# Reshaping a minibinder for 6-carboxy-5,6,7,8-tetrahydropterin synthase

The starting design is an 88-residue minibinder that lays its β-strands against strands and loops of a bacterial 6-carboxy-5,6,7,8-tetrahydropterin synthase. All structures and binding outcomes here are computational estimates, not measurements.

Target sequence: MAYSTRRFTFSAGHHYRVAAWSEDENQRVFGRLTVPHGHNYTLDVTVRGRVDRATGMVIDLAELKRIVNECVVERFDHADLNADPLFRGRVPTTENLAIVAWDLLAAKLGVERLWQVRVWEDATLFVDYRGGGEPQADEWARGDDRRGEATPRARR

Starting binder: MKILEKVELENPSAEEIEALVKEKLKELENPNGDNLFVDLKSKDGEVLKVGFLTEDDSLETVKEKVKDLDPDSSGASSAEIIIKRVKR

Structure prediction before any mutation:
Amino acid sequence: MAYSTRRFTFSAGHHYRVAAWSEDENQRVFGRLTVPHGHNYTLDVTVRGRVDRATGMVIDLAELKRIVNECVVERFDHADLNADPLFRGRVPTTENLAIVAWDLLAAKLGVERLWQVRVWEDATLFVDYRGGGEPQADEWARGDDRRGEATPRARR
Amino acid sequence: MKILEKVELENPSAEEIEALVKEKLKELENPNGDNLFVDLKSKDGEVLKVGFLTEDDSLETVKEKVKDLDPDSSGASSAEIIIKRVKR
């Protein structure tokens, strides 16, 4: 197994606001972040897999570039994140941008290939997101709960 | 997303950027659909800093945002002002 990372950049605007809060509460919690502002984001996308014997690659890097550009970079570059439907009902933080980027990329690459997204808001701040993780073993048994015992192996 | 206008300034001062931003904010045709970005760029065209301004920005806020973009601090050789329409 090898892990291959490709770096992308894009610039976007945003502001922080919870619609359910008063203006005073938003100001108290977010302060200057309530004022629209921009960042030059860096996005690192890491995929994993076997190294192909013929090509020596984990993935076609041109294909990875095309997917990331079409799904994430071109969507958000010089855009107001707050206006994008993917941020309806969630503050466009670096964390939520990483989650949104993951979801868009996982739909194209599959979670077996996509290992991590890293979103840098600037040189001093990044967020790593690796998806929601694997289900807990007890999640497989939840519908058949037997006195709260952890888990049989999936009973299908 | 459509680019409505681009204007580039060579070796701009903060004052030149502020003046142009104020002018362009007044010219927005669709205030809830149009966004204004300021890109500070290196000689190689790399975006070093980005500002995001809206029609609701007060004069004080515009001054603060342009101050934060200070081209001397960024090492920028040009500034590009970009107006983009948010998808309707």
């Amino acid at each position: 197994m090898a892990y291959s990372t490709r770096r992308f950049t894009f610039s976007a605007g945003h502001h922080y606001r919870v619609a359910a809060w008063s203006e005073d509460e938003n100001q108290r919690v977010f302060g200057r972040l309530t004022v629209p502002h921009g960042h030059n984001y860096t996005l690192d996308v890491t995929v994993r897999g076997r190294v192909d014997r013929a090509t020596g690659m984990v993935i076609d890097l041109a294909e990875l570039k095309r997917i990331v550009n079409e799904c994430v970079v071109e969507r958000f570059d010089h855009a107001d994140l707050n206006a994008d439907p993917l941020f309806r009902g969630r503050v466009p933080t670096t964390e939520n941008l990483a989650i949104v980027a993951w979801d868009l990329l996982a739909a194209k690459l599959g979670v077996e290939r996509l290992w991590q997204v890293r979103v840098w808001e600037d040189a001093t701040l990044f967020v790593d997101y690796r998806g929601g993780g694997e289900p807990q073993a007890d999640e497989w048994a939840r519908g058949d709960d037997r006195r709260g015992e952890a888990t049989p192996r999936a009973r299908r | 997303m459509k680019i409505l206008e681009k204007v580039e300034l060579e070796n701009p001062s903060a004052e030149e950027i502020e003046a142009l931003v104020k002018e362009k904010l007044k010219e927005l045709e669709n205030p809830n659909g149009d966004n204004l970005f300021v890109d500070l760029k290196s000689k190689d065209g790399e975006v070093l800093k980005v500002g995001f301004l809206t029609e609701d920005d007060s004069l004080e806020t515009v001054k603060e945002k342009v101050k934060d973009l200070d081209p001397d601090s960024s090492g920028a050789s040009s500034a590009e002002i970009i107006i983009k329409r948010v998808k309707r």

Binder F37 rests against target A12, G13, H78 and A79, and binder F52 against target G13, P36, H37 and D80. The binder's D39, I82 and K84 gather around target H78, its V47 and V50 meet target N40, and its T54 and K65 reach target P36. Each round makes replacements in the best design so far, called the reference.

## Round 1: M1Q+F37N+F52M+K84H

Between the reference and the M1Q+F37N+F52M+K84H variant, the better predicted binder is the reference, by far. Both interface phenylalanines go, along with the lysine that hydrogen-bonds to the backbone of target D77 and H78. No reliable binding arrangement emerges, and the four effects cannot be separated.

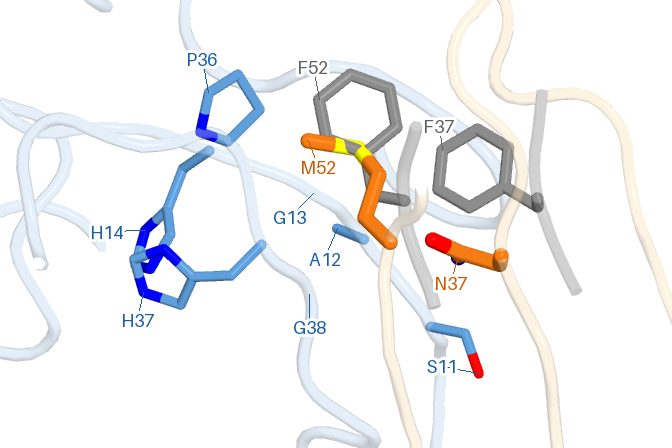
F52M and F37N near target A12, G13 and P36, with old side chains gray, new ones orange and target residues blue. The close-ups each come from a single predicted structure, whose polar contacts are dashed; the text goes by what most predictions agree on, which may be fewer bonds.

## Round 2: V47Q+F52N

Modeling suggests that V47Q+F52N costs the binder much of its affinity. V47 bonds to target N40 through backbone, which glutamine could in principle preserve. The likelier problem is that small, polar asparagine cannot cover target G13, P36 and H37 as the ring does.

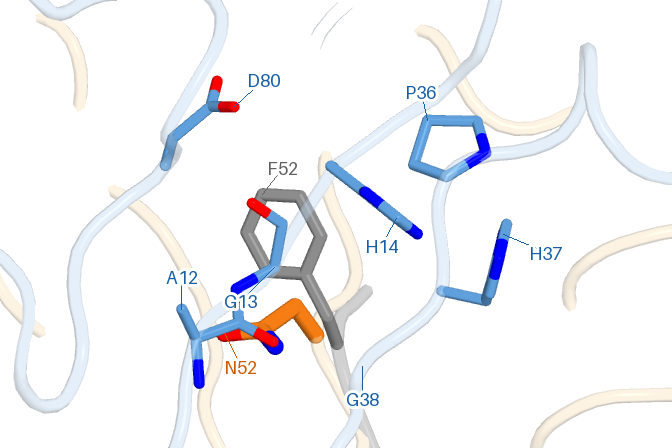
F52N, laid onto the earlier pose, near target G13, P36 and H37.

## Round 3: F37G+V47I+K65I+I82G

The F37G+V47I+K65I+I82G variant is dropped, with far weaker predicted binding. The glycines remove side chains that touch target H78 and may also destabilize their strands. Isoleucine cannot reproduce the hydrogen bond from K65 to the backbone of target P36.

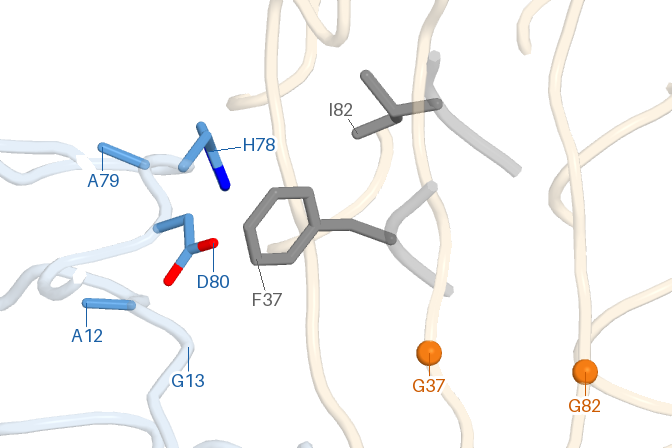
F37G and I82G near target A12, H78 and A79.

## Round 4: D39A+K65Y

With D39A+K65Y in place, the binder is expected to bind far worse. Alanine gives up the hydrogen bond to target H78, while a rigid tyrosine may miss the target P36 backbone that flexible lysine reaches. The variant's placement is too uncertain to tell.

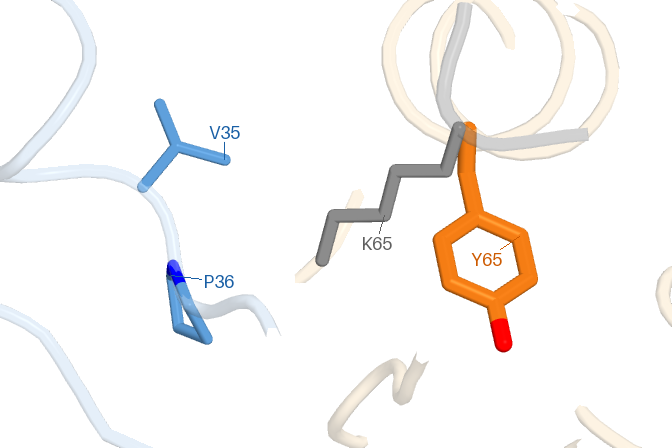
K65Y, laid onto the earlier pose, near target V35 and P36.

## Round 5: V50T+V86N

Of the reference and the V50T+V86N variant, the variant is the better predicted binder and becomes the reference. On strand 3, V50 lies against target S11, G38, H39 and N40. Threonine keeps the branched shape and, while touching less of this patch, hydrogen-bonds to target S11. That polar match may explain the gain, although loop residue N86, which grazes target D80 and A83, could contribute.

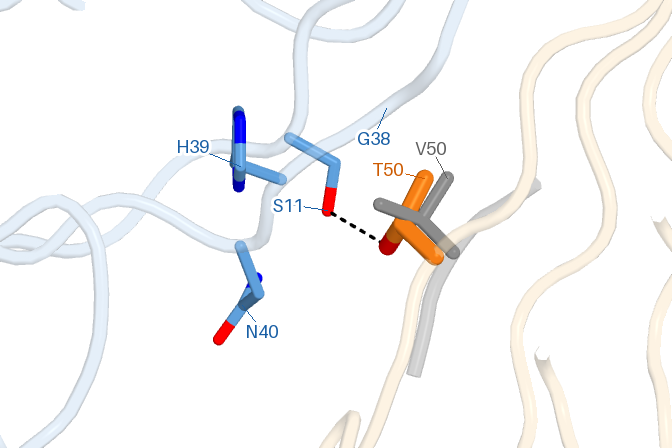
V50T near target S11, G38, H39 and N40.

## Round 6: F37R+R88K

Upon F37R+R88K, modeled affinity falls steeply. Binder R88 has no lasting target contact, so suspicion falls on position 37 in strand 2, where a long, charged side chain replaces a ring seated against target A12 and A79.

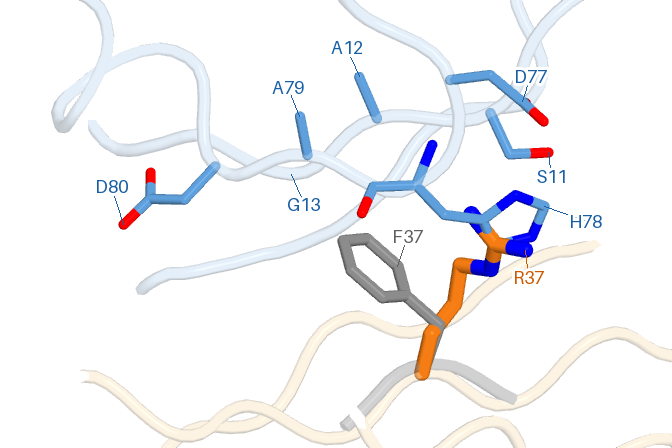
F37R, laid onto the earlier pose, near target A12, H78 and A79.

## Round 7: F37D+D39V

The F37D+D39V variant is discarded as a far weaker predicted binder. The pair reverses the chemistry of strand 2: a charge replaces the ring facing the target's alanines, and a nonpolar group replaces the hydrogen-bonding partner of target H78. Either mismatch could be responsible.

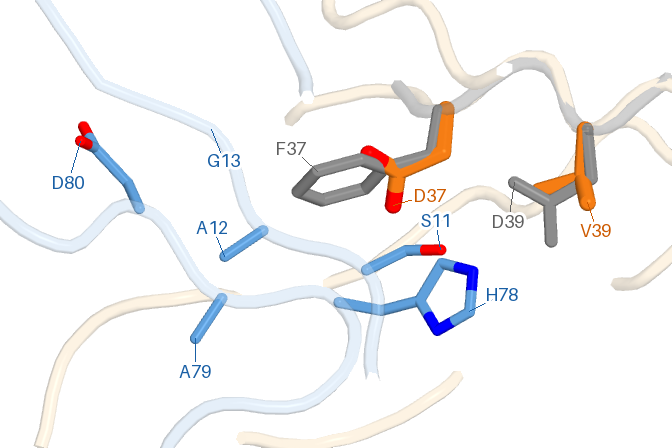
F37D and D39V, laid onto the earlier pose, near target A12, H78 and A79.

## Round 8: N35F+D39A

Carrying N35F+D39A, the binder is expected to hold the target far less well. N35 only brushes target D80, and phenylalanine offers that carboxylate no polar partner. D39A again removes a hydrogen bond to target H78, a possible cause shared with round 4.

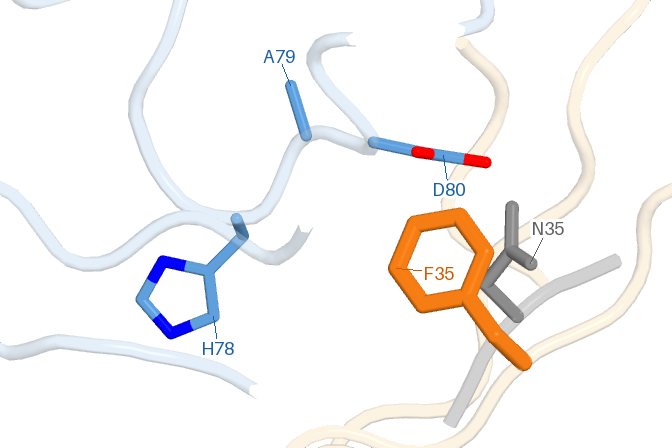
N35F near target H78, A79 and D80.

## Round 9: F37N+N86S

Set against the F37N+N86S variant, the reference is much the better predicted binder. N86 makes only glancing contact with target D80 and A83, and serine is similarly small and polar. Losing the F37 ring against target A12, G13, H78 and A79 is the more plausible cause.

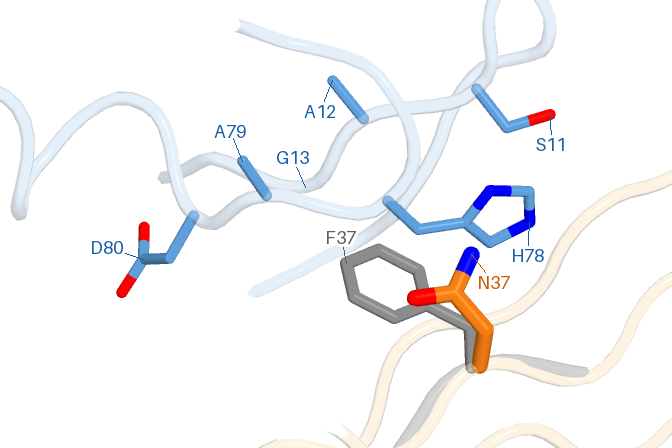
F37N, laid onto the earlier pose, near target A12, G13 and H78.

## Round 10: D39A+F52L

Modeling indicates a large loss of affinity upon D39A+F52L. A39 lets go of target H78, and L52 keeps only target D80 among the ring's partners. The binder shifts: its E80 now hydrogen-bonds to target H78, but T50 leaves target S11 and T54 leaves target P36. Local replacements can thus disturb contacts elsewhere.

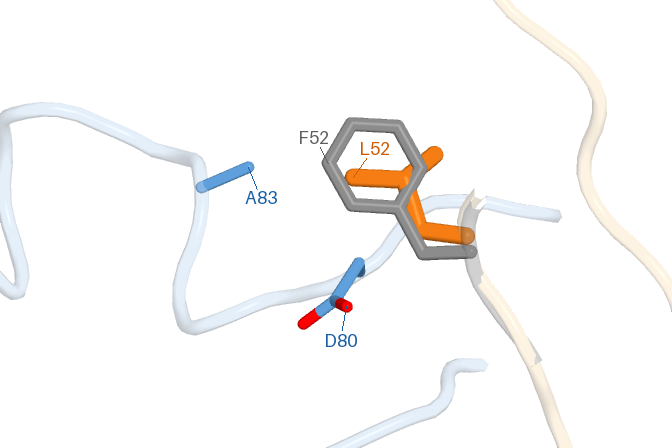
F52L near target D80 and A83, with the old binder laid onto the new pose.

## Round 11: F37N+F52V

The F37N+F52V variant is set aside, being predicted to bind far worse. Both rings touch target G13, whose lack of a side chain leaves backbone open to a flat partner. Asparagine and valine are probably too short to cover that surface.

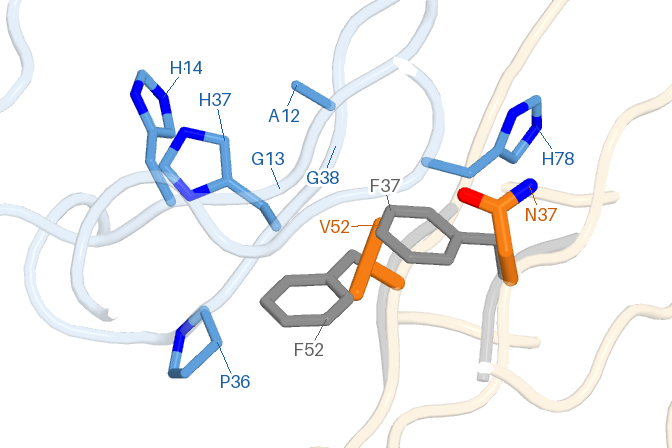
F52V and F37N, laid onto the earlier pose, near target G13, P36 and H78.

## Round 12: F37Y+T50S+K84Y+R88V

With F37Y+T50S+K84Y+R88V, binding is expected to be far weaker. Y37 adds a hydroxyl where the ring meets the target's alanines, S50 lacks threonine's methyl, and Y84 removes the amine available to the backbone of target D77 and H78. Without a dependable model of the complex, the cause stays open.

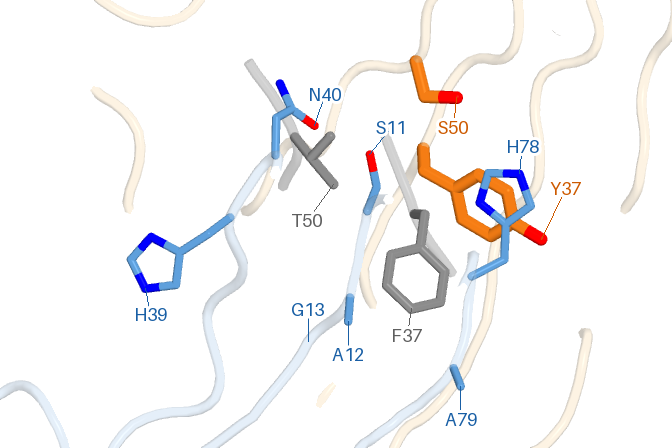
F37Y and T50S near target S11, A12, N40 and H78.

## Round 13: T50L+N86Y

Of the reference and the T50L+N86Y variant, the reference is the better predicted binder. Leucine touches target S11, G38 and H39 but forfeits the hydrogen bond to S11. Y86 lies against target A79, D80 and A83 and bonds to the backbone of target H78 and D80. These additions bring no net benefit, which suggests that the hydroxyl at binder position 50 is valuable.

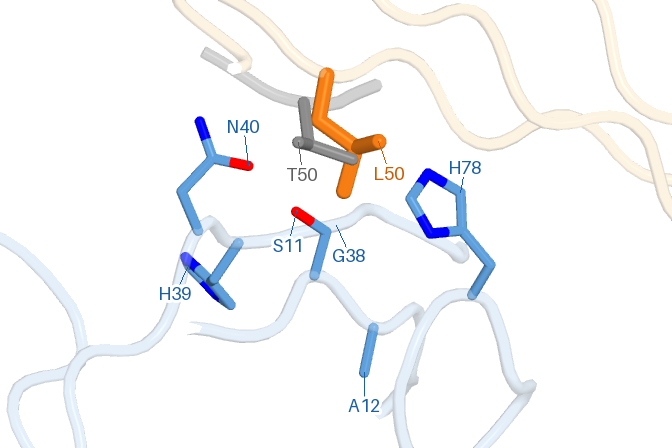
T50L near target S11, G38 and H39.

## Round 14: N32E+N35R+E55P+L59P

Modeling suggests that the binder gains affinity upon N32E+N35R+E55P+L59P, and all four replacements carry forward. Where N35 scarcely reaches target D80, the longer, positive arginine forms a salt bridge. Binder M1 also picks up target D80, while F37, V47 and I82 lose packing against target G13, N40 and H78, respectively. The salt bridge is the likeliest benefit, though the other replacements, which make no lasting target contact, could act through the fold.

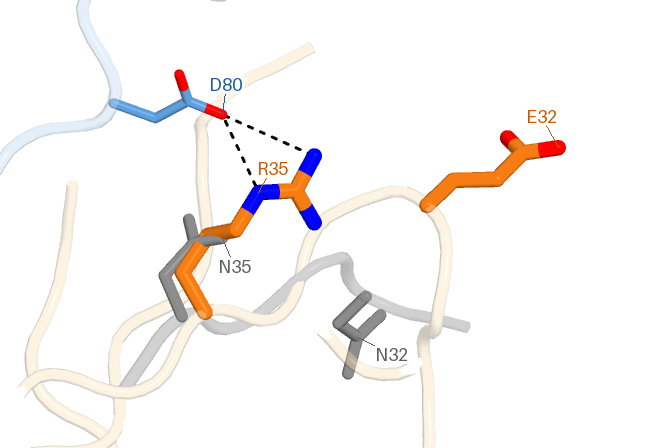
N35R and N32E, shown with target D80.

## Round 15: F37T+K49Y+K65N+I82T

The F37T+K49Y+K65N+I82T variant is dropped for far weaker predicted binding. K49 and I82 only skim target N40 and H78, respectively. The greater costs are probably removal of the F37 ring and shortening of K65, which reaches from helix 2 to the target P36 backbone.

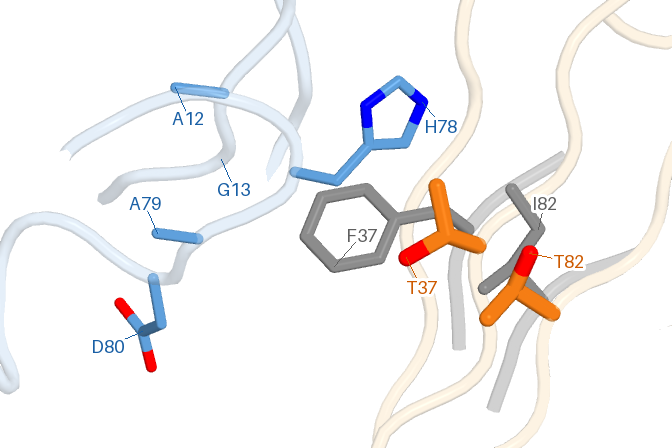
F37T and I82T, laid onto the earlier pose, near target A12, H78 and A79.

## Round 16: F37K+K49L

With F37K+K49L in place, the binder is expected to bind much worse. K49 is marginal to the interface, whereas F37 covers target A12, H78 and A79. Like arginine earlier, lysine probably fits this patch poorly because it is flexible and charged.

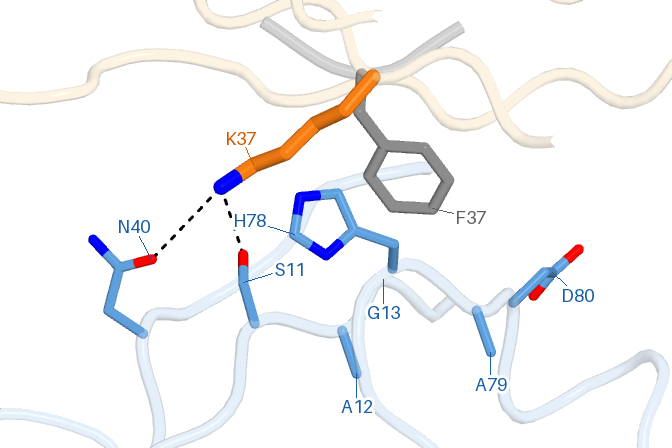
F37K near target A12, H78 and A79.

## Round 17: I3T+T54V

Between the reference and the I3T+T54V variant, the better predicted binder is the variant, which becomes the reference. Loop position 54 touches target P36 before and after, but exchanging a hydroxyl for a methyl may suit the nonpolar proline ring. Position 3 on strand 1 has no stable target contact, and binder K84 loses its bond to the target H78 backbone, so contacts alone do not explain the gain.

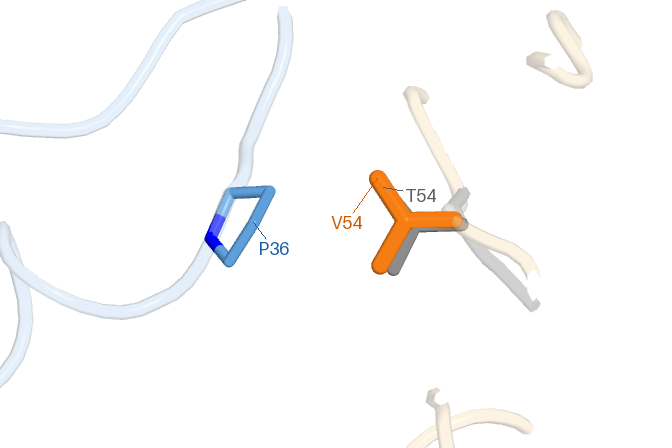
T54V beside target P36.

## Round 18: F37V+I82V

Upon F37V+I82V, modeled affinity drops sharply. Both valines touch target H78, but position 37 no longer reaches target A12 or A79, and binder T50 loses a hydrogen bond that the reference makes to target N40. Nonpolar character apparently cannot substitute for the ring's size and shape.

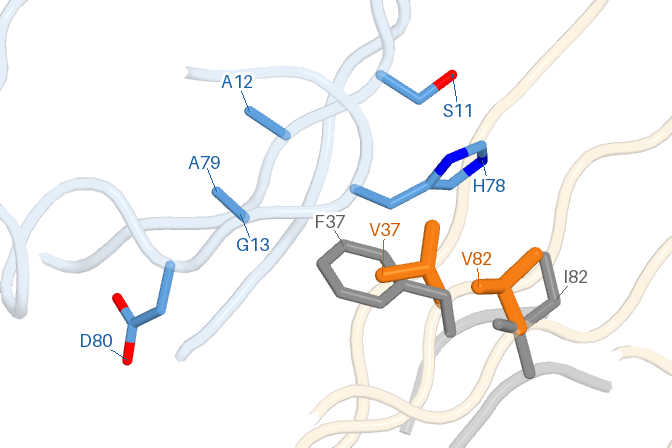
F37V and I82V near target A12, H78 and A79.

## The resulting design

The best design is the round 17 variant, which carries I3T+N32E+N35R+V50T+T54V+E55P+L59P+V86N. It is predicted to bind far better than the start, and its interface is modeled with confidence.

Final binder: MKTLEKVELENPSAEEIEALVKEKLKELENPEGDRLFVDLKSKDGEVLKTGFLVPDDSPETVKEKVKDLDPDSSGASSAEIIIKRNKR

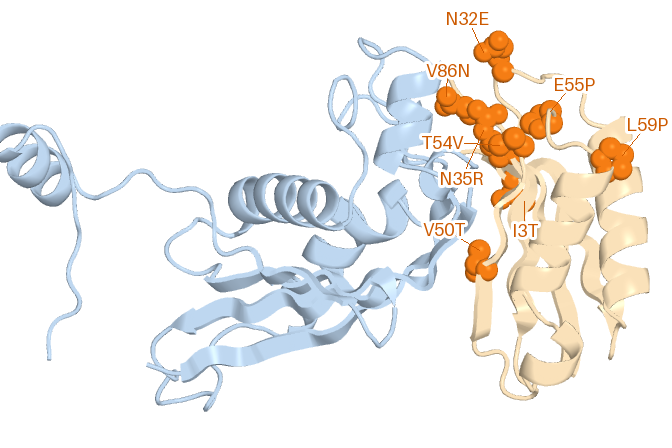
The final complex, with the target pale blue, the binder pale orange and side chains that differ from the start as orange spheres.

## What this target wants from a binder

The predictions favor a pair of phenylalanines: F37 against target A12, H78 and A79, and F52 against target G13, P36, H37 and D80. Every variant that replaces either fares far worse, although no replacement is tested alone.

Around the rings, they favor matched polar partners. Binder D39 hydrogen-bonds to target H78, T50 to target S11 and N40, and K65 to the target P36 backbone. Salt bridges join R35 to target D80 and the unchanged D68 to target R32. Further packing comes from V54 on target P36, M1 on target A79 and D80, and K84 on target H78.

The predictions argue against small, polar or charged side chains at binder position 37, nonaromatic ones at 52, and giving up the hydrogen-bonding groups at 39, 50 and 65. The favored changes leave both rings in place and refine the chemistry around them.